The surface that this minibinder covered on the antirestriction protein from Bilophila was largely helical. Leucine, methionine, phenylalanine and alanine side chains formed a hydrophobic patch, with acidic and other polar groups nearby. The 85-residue binder lay across it with its third and fifth helices.

Target sequence: MENLEMEIITATKVADEDRLNFWFRYVGMAKMLAFERHVYCWMRRLCPHYDGGYWEFYDLSNGGFYIAPADEKKMWLTWPGNYFNDEMSADAAGIVVTLYALNDFAEQISPAFGEKHRQLYDYIESHPEAQAIYAAID

Starting binder sequence: MSPYYRGVAAANGGEPRAMLAHAYEKLVGTSDDRVKNEYFRAMVQIVLEAPEATRAVAEEIIKEFREKEETSFASLLKRLLEELN

Predicted complex (target, then binder):
């Protein structure tokens, strides 16, 4: 009964011309560069073989967001903090590192990032790699 | 650090008003939207690193963006200055 009423949260890729407005929408212009860099730092920490590339930005239908590498190759994540050591898509890895960055910003910068963390966390259930994402952020 | 930021810094001896003006000139001088966005990101970094020194130049650039009908860049730069108040 209640299982069939679960909310489906959808992700929509942000068009190239809307990428700066994306940051204004969710983070603000003054924090844009710091937040983006913090996400990339998390990715380098979790994926030592990560060598850069283009990232896609995603609006979530519940008001949240995330960013992820535009790469179709699986990424191997290793996190000593919770002993996660497994692979996932670049899209799923983007969700993981965006969640870590939002949590840090919620703790260190502004509680407003806590709402965005919750909105992205709620999206995990709708993602095909939900179990891997849950394990990586545990 | 972006190569766009590094380029204008090297060309201007690290002086923030000159760096901001130069990044703006590069932005308006290209038709490539991705390159425009990269120079705009460099402008944001320059303003953040020297907000008081660059405010007057940034306000003039907002007016110039509006004159060129680059209303999105004008709005975003204005928002940056408002957030820094």
């Amino acid at each position: 009964m209640e299982n069939l009423e679960m909310e489906i949260i959808t992700a929509t890729k942000v068009a190239d011309e809307d990428r700066l407005n994306f940051w204004f929408r969710y983070v603000g212009m003054a924090k844009m560069l710091a937040f983006e860099r913090h996400v990339y730092c998390w990715m380098r920490r979790l994926c030592p073989h990560y060598d850069g590339g283009y990232w896609e930005f995603y609006d979530l239908s519940n008001g949240g967001f995330y960013i992820a590498p535009a790469d179709e190759k699986k990424m191997w994540l290793t996190w000593p903090g919770n002993y996660f050591n497994d692979e996932m898509s670049a899209d799923a890895a983007g969700i993981v590192v965006t969640l870590y960055a939002l949590n840090d910003f919620a703790e260190q910068i502004s509680p407003a990032f806590g709402e965005k963390h919750r909105q992205l966390y709620d999206y995990i259930e709708s993602h095909p790699e939900a179990q891997a994402i849950y394990a990586a952020i545990d | 650090m972006s190569p766009y930021y590094r380029g204008v810094a090297a060309a201007n001896g690290g002086e923030p008003r000159a760096m901001l003006a130069h990044a703006y000139e590069k932005l308006v001088g290209t038709s490539d939207d991705r390159v425009k966005n990269e120079y705009f990101r460099a402008m944001v970094q320059i303003v953040l690193e020297a907000p008081e020194a660059t405010r007057a130049v940034a306000e003039e650039i907002i007016k110039e963006f509006r004159e060129k009908e680059e209303t999105s860049f004008a709005s975003l730069l204005k928002r940056l200055l408002e957030e820094l108040n």

All structures and effects on binding were computed from a model's assessment of the interface, and none was measured. Each mutant was made from the current lead, the best design up to that point, and compared with it.

## Leu76Asp

Leu76, on binder helix 5, rested against the target's Leu20, Phe24 and Met29. When it became aspartate, predicted affinity fell sharply, and the starting design remained the lead. The mutant could not be placed reliably on the target, probably because a carboxylate is costly to bury among hydrophobic side chains.

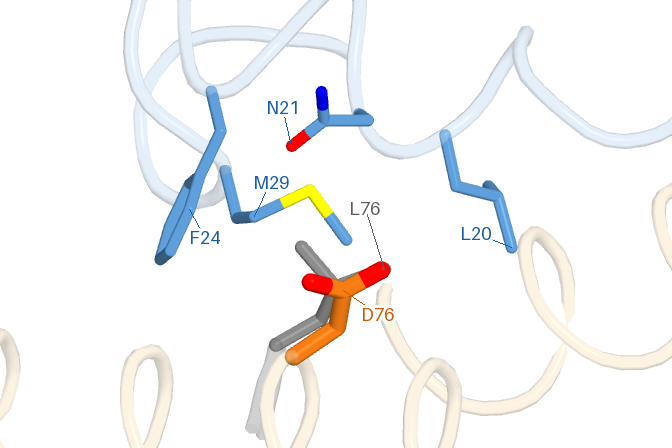
Leu76Asp, with the old side chain in gray, the new one in orange, and target Leu20, Asn21, Phe24 and Met29 in blue. Each close-up shows one of several predicted models, with close polar atoms joined by dashes; only those that persist from model to model count as bonds in the text.

## Arg41Ser

On binder helix 3, Arg41 lay against target Leu33 and formed a salt bridge with Glu36. The serine mutant ranked far lower. No dependable binding geometry emerged, plausibly because serine offers neither the charge nor the reach of arginine.

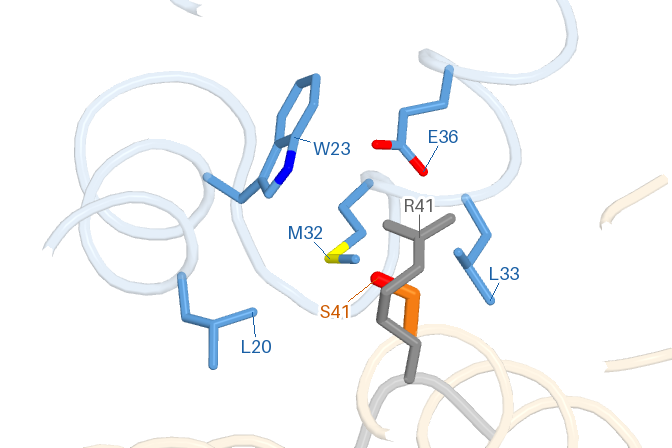
Arg41Ser beside target Leu20, Trp23, Met32, Leu33 and Glu36.

## Arg79Ala

Arg79, on helix 5, leaned on the target's Phe24. With alanine in its place, the design was expected to be a much stronger binder and became the current lead. Ala79 still touched Phe24, so no new partner explained the gain. A methyl group may have served this contact without the cost of confining a long, charged side chain, and alanine also favors helices.

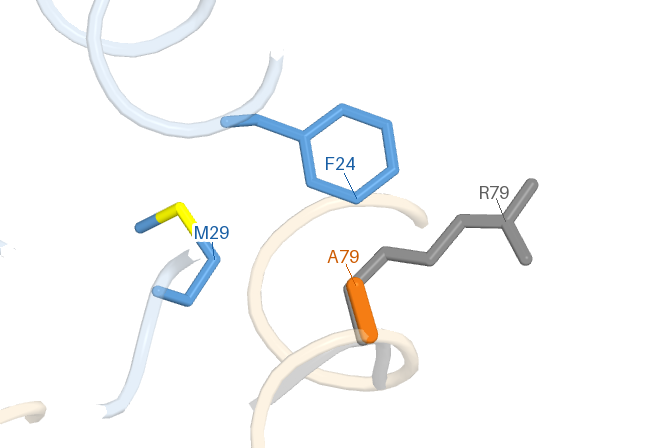
Arg79Ala beside target Phe24 and Met29.

## Glu69Gly

Glu69 sat in a binder loop and had no lasting contact with the target. Glycine left predicted affinity essentially unchanged and was not kept. It made no consistent contact either, which suggested that this side chain mattered little to recognition.

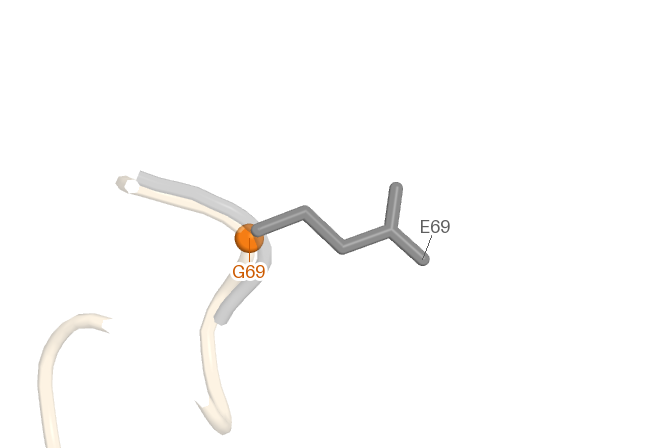
Glu69Gly, with no target residue near enough to be drawn.

## Glu83Val

Glu83, on helix 5, fitted against target Gly28, Met29 and Ala30 and hydrogen-bonded to the backbone of Met29 and Ala30. The valine mutant was expected to be a much weaker binder. Its position on the target was uncertain. A valine side chain cannot form hydrogen bonds, so an anchor to the target backbone had probably been lost.

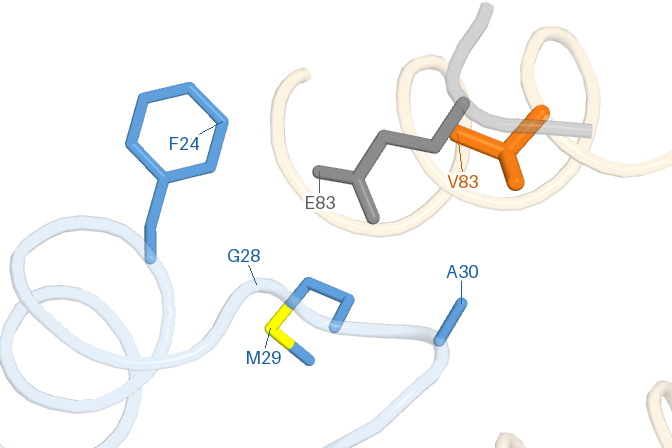
Glu83Val beside target Phe24, Gly28, Met29 and Ala30.

## Leu80Ile

Leu80, also on helix 5, covered the target's Met29 and Ala30. Exchanging it for isoleucine sent predicted affinity steeply down, and no convincing complex was modelled. Since the two residues are isomers, shape was the likely cause: branching next to the backbone may have spoiled the fit or strained the helix.

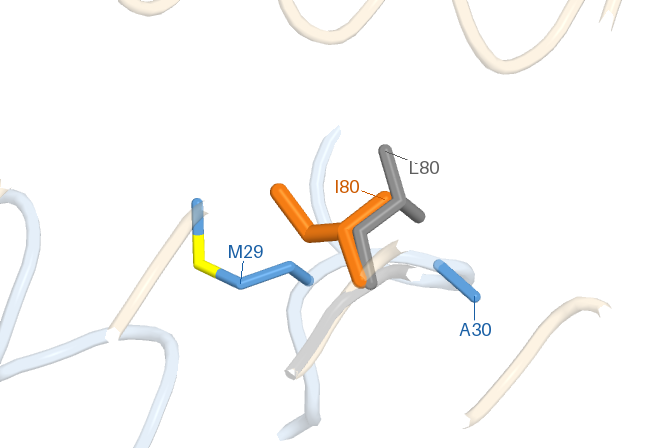
Leu80Ile beside target Met29 and Ala30.

## Glu83Tyr

Tyrosine replaced Glu83, the binder residue that held the backbone of target Met29 and Ala30. This mutant ranked far below the current lead. Tyr83 touched Ala30 and hydrogen-bonded to target Lys31, but the backbone bonds disappeared, and binder Val44 lost contact with target Leu33. The new bond apparently could not substitute for those of the carboxylate.

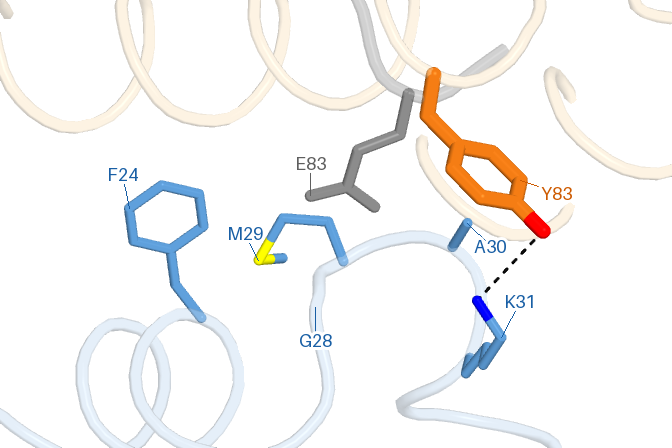
Glu83Tyr beside target Phe24, Gly28, Met29, Ala30 and Lys31.

## Arg41Met

In the current lead, Arg41 was paired with the target's Glu36. Predicted affinity fell when it became methionine. Met41 settled against target Leu20, Met32 and Leu33, but this hydrophobic packing seemed to repay only part of the loss of the salt bridge.

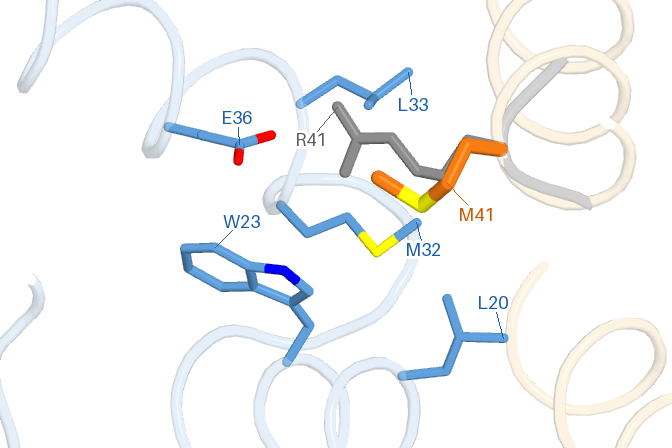
Arg41Met among target Leu20, Trp23, Met32, Leu33 and Glu36.

## Ser72Asn

Ser72, on helix 5, only grazed the target's Asn21. The asparagine mutant ranked higher and became the current lead, carrying Arg79Ala with it. Asn72 formed a hydrogen bond with Asn21, its longer side chain presumably spanning a gap that serine could not.

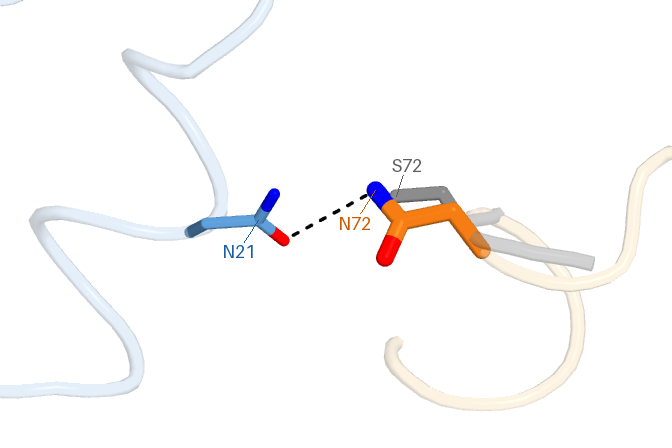
Ser72Asn beside target Asn21.

## Arg41His

Histidine took the place of Arg41, the salt-bridge partner of target Glu36. The result was expected to be a far weaker binder. His41 touched target Met32 and Leu33 and hydrogen-bonded to Glu36, while binder Leu48 gained contact with Leu33. A shorter, mostly neutral side chain appeared to be a poor substitute even when it reached the same partner.

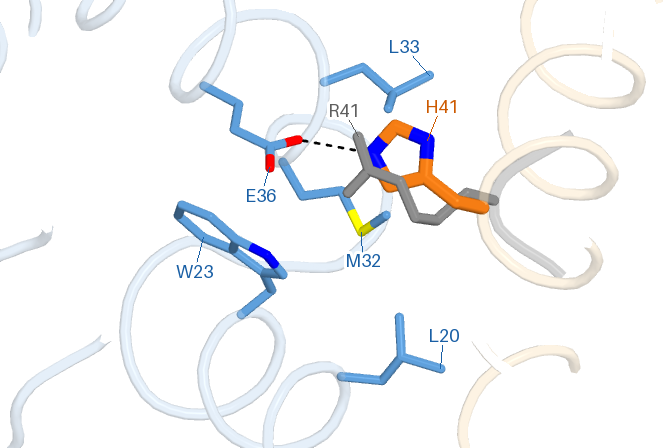
Arg41His among target Leu20, Trp23, Met32, Leu33 and Glu36.

## Arg41Asn

The same arginine, with its ionic link to target Glu36, was changed to asparagine. Predicted affinity dropped a long way. Asn41 merely brushed target Leu20, Met32 and Leu33, and was probably too short to pack well, besides lacking a charge.

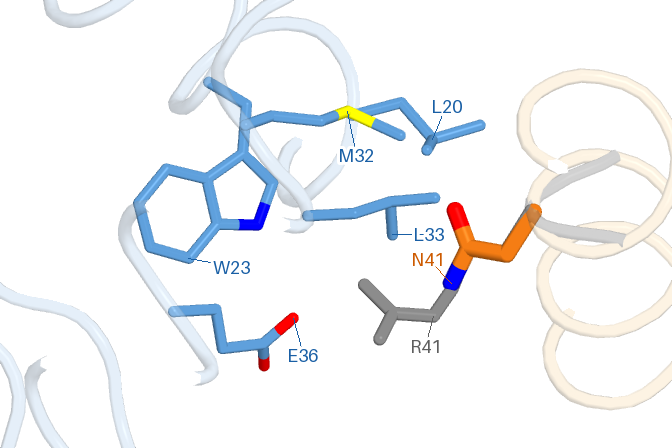
Arg41Asn near target Leu20, Trp23, Met32, Leu33 and Glu36.

## Arg34Lys and Ala79Leu

Arg34 on helix 3, which formed a salt bridge with target Asp16, became lysine, while Ala79, against target Phe24, became leucine. The double mutant ranked much lower. Lys34 scarcely reached Asp16, whereas Leu79 stayed on Phe24. The lost bridge, the added bulk at position 79 or both could have been responsible.

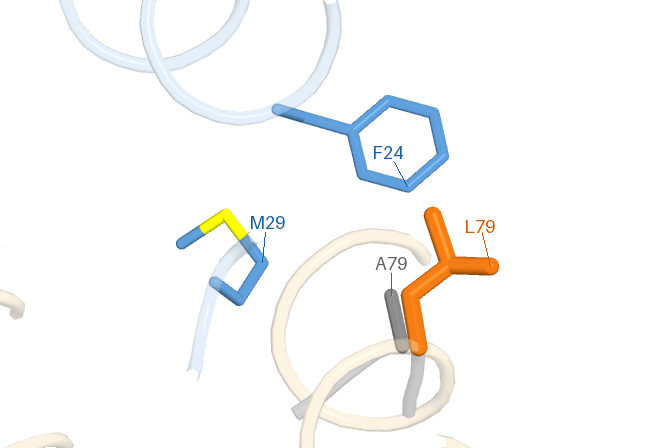
Ala79Leu beside target Phe24 and Met29.

## Asn37Ile

Asn37, on helix 3, lay against the target's Leu20. The isoleucine mutant ranked about level with the current lead and was not carried forward. Ile37 met the same leucine, so a more hydrophobic side chain seemed to bring no net advantage here.

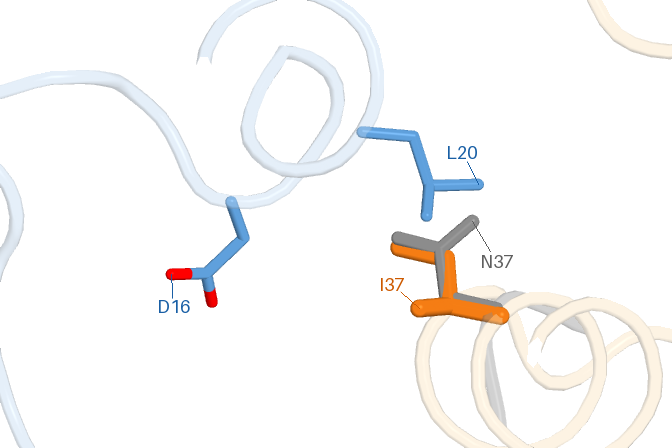
Asn37Ile beside target Asp16 and Leu20.

## Arg34Lys and Arg41Tyr

Binder Arg34 and Arg41, bridged to target Asp16 and Glu36 respectively, became lysine and tyrosine. This mutant was expected to be a weaker binder. Lys34 rested on target Tyr54, and Tyr41 lay against target Leu20, Met32 and Leu33 with a hydrogen bond to Trp23. These contacts apparently did not make up for the salt bridges, although the cost could not be assigned to either mutation alone.

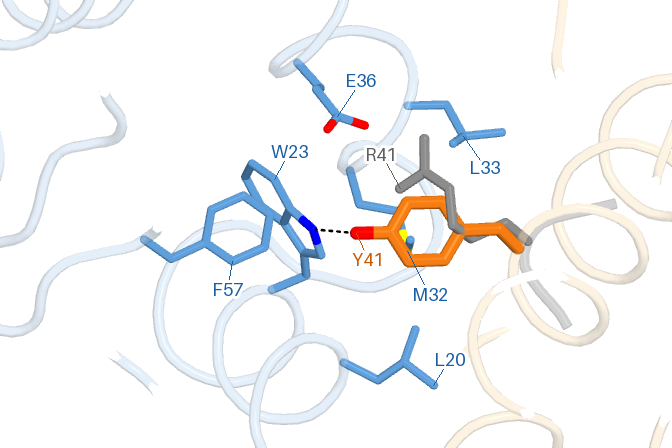
Arg41Tyr among target Leu20, Trp23, Met32, Leu33, Glu36 and Phe57.

## Glu83Val alongside Asn72

Glu83 still contacted target Gly28 and held the backbone of Met29 and Ala30 when valine was tried again, now in the lead containing Asn72. Predicted affinity fell, though less steeply than before. Val83 made only glancing contact with Ala30, again consistent with a need for the backbone hydrogen bonds.

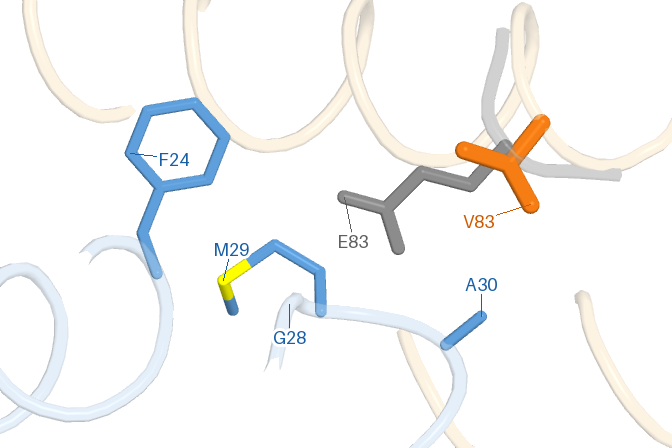
Glu83Val near target Phe24, Gly28, Met29 and Ala30.

## Ala21Arg and Asp33Ile

Binder Ala21 on helix 2 became arginine, and binder Asp33 on helix 3 became isoleucine. Neither original residue had a stable contact with the target. Predicted affinity rose, and both mutations entered the current lead. Arg21 remained out of contact, but Ile33 lay against target Asp16 and Glu17. Binder Arg34 also gained packing against Asp16, as did Arg41 against target Leu33. Removing a negative charge near an acidic patch while adding packing was a plausible explanation, but neither mutation was tested alone.

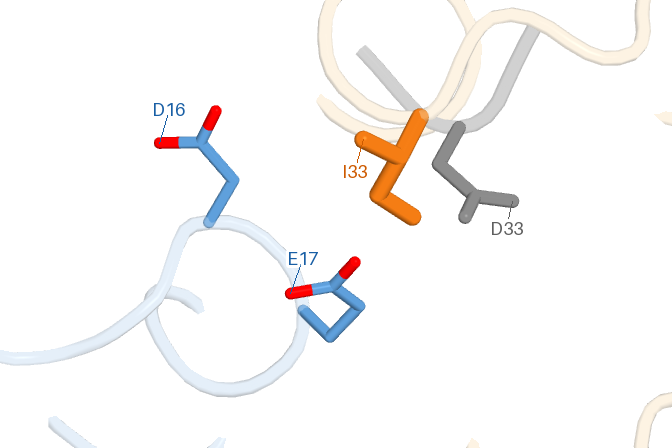
Asp33Ile beside target Asp16 and Glu17.

## Ala50Ser and Ala79Ser

Serine replaced both Ala50, a binder loop residue with no regular target contact, and Ala79, which touched target Phe24. Predicted affinity held roughly steady, and the current lead was retained. Ser50 found no partner and Ser79 kept the Phe24 contact, in keeping with the idea that a small residue suited position 79.

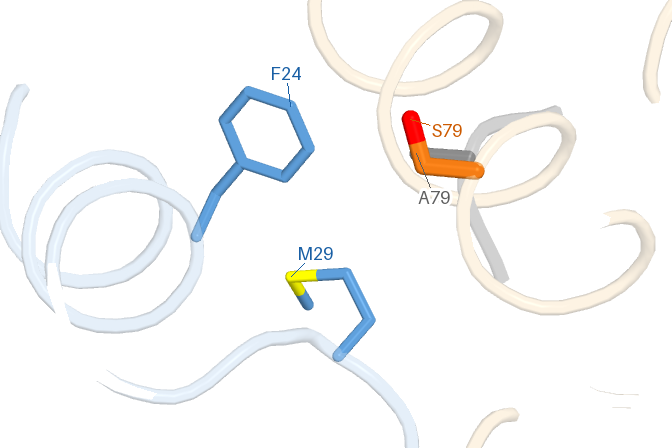
Ala79Ser beside target Phe24 and Met29.

## Arg41Lys and Leu48Trp

On helix 3, Arg41 touched target Leu33 and paired with Glu36, while Leu48 rested on target Ala30. Changing them to lysine and tryptophan, respectively, left the ranking about the same, and neither mutation was kept. Lys41 preserved the salt bridge and lay along target Met32 and Leu33. Trp48 stayed against Ala30 and hydrogen-bonded to its backbone. Lysine probably stood in for arginine as another long cation, though opposing effects of the two mutations could not be excluded.

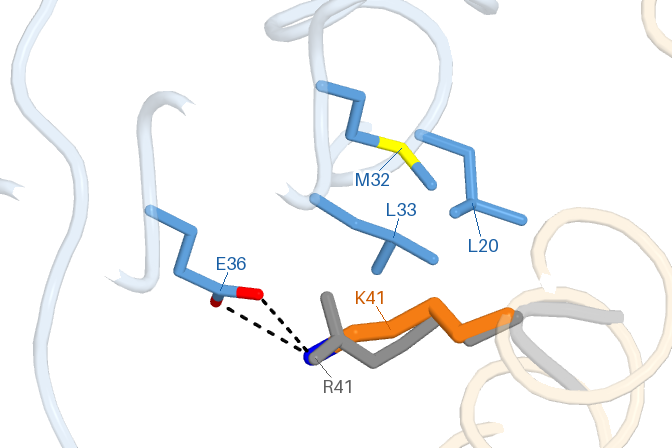
Arg41Lys among target Leu20, Met32, Leu33 and Glu36.

## What the predictions favored

The best design overall carried Ala21Arg, Asp33Ile, Ser72Asn and Arg79Ala. It ranked far above the start, and its interface was modelled with confidence.

Final binder sequence: MSPYYRGVAAANGGEPRAMLRHAYEKLVGTSDIRVKNEYFRAMVQIVLEAPEATRAVAEEIIKEFREKEETNFASLLKALLEELN

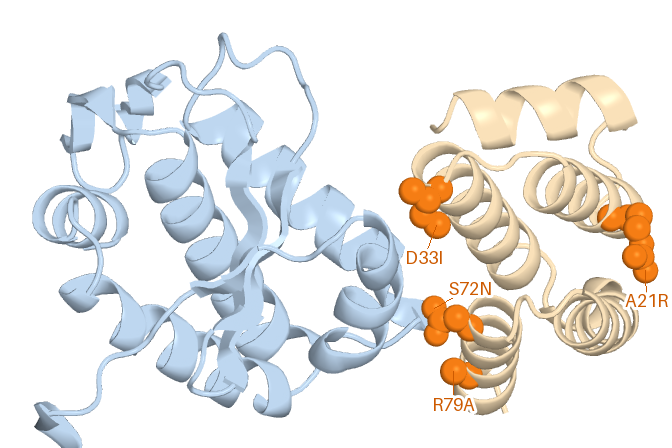
The whole final complex, with the target in pale blue, the binder in pale orange and the side chains that differ from the start as orange spheres.

The predictions favored a closely fitted hydrophobic center. Binder Leu76 and Leu80 together covered target Leu20, Phe24, Met29 and Ala30, and neither aspartate at 76 nor isoleucine at 80 was tolerated. Binder Phe40, Val44, Gln45 and Phe73 added packing but were never varied.

Around this center, they favored polar side chains matched to their partners in reach and chemistry: a long cation at binder position 41 for target Glu36, glutamate at 83 for the backbone of target Met29 and Ala30, and asparagine at 72 for target Asn21. A small residue at 79 suited target Phe24. Isoleucine at 33 and arginine at 34 appeared to suit the acidic region around target Asp16, although that evidence came only from double mutants. Binder positions 37, 48, 50 and 69 accepted the substitutions tried.

By these predictions, the changes to avoid were a buried charge or altered branching in the hydrophobic center, neutral residues at 41, loss of the backbone hydrogen bonds at 83 and, probably, bulk at 79.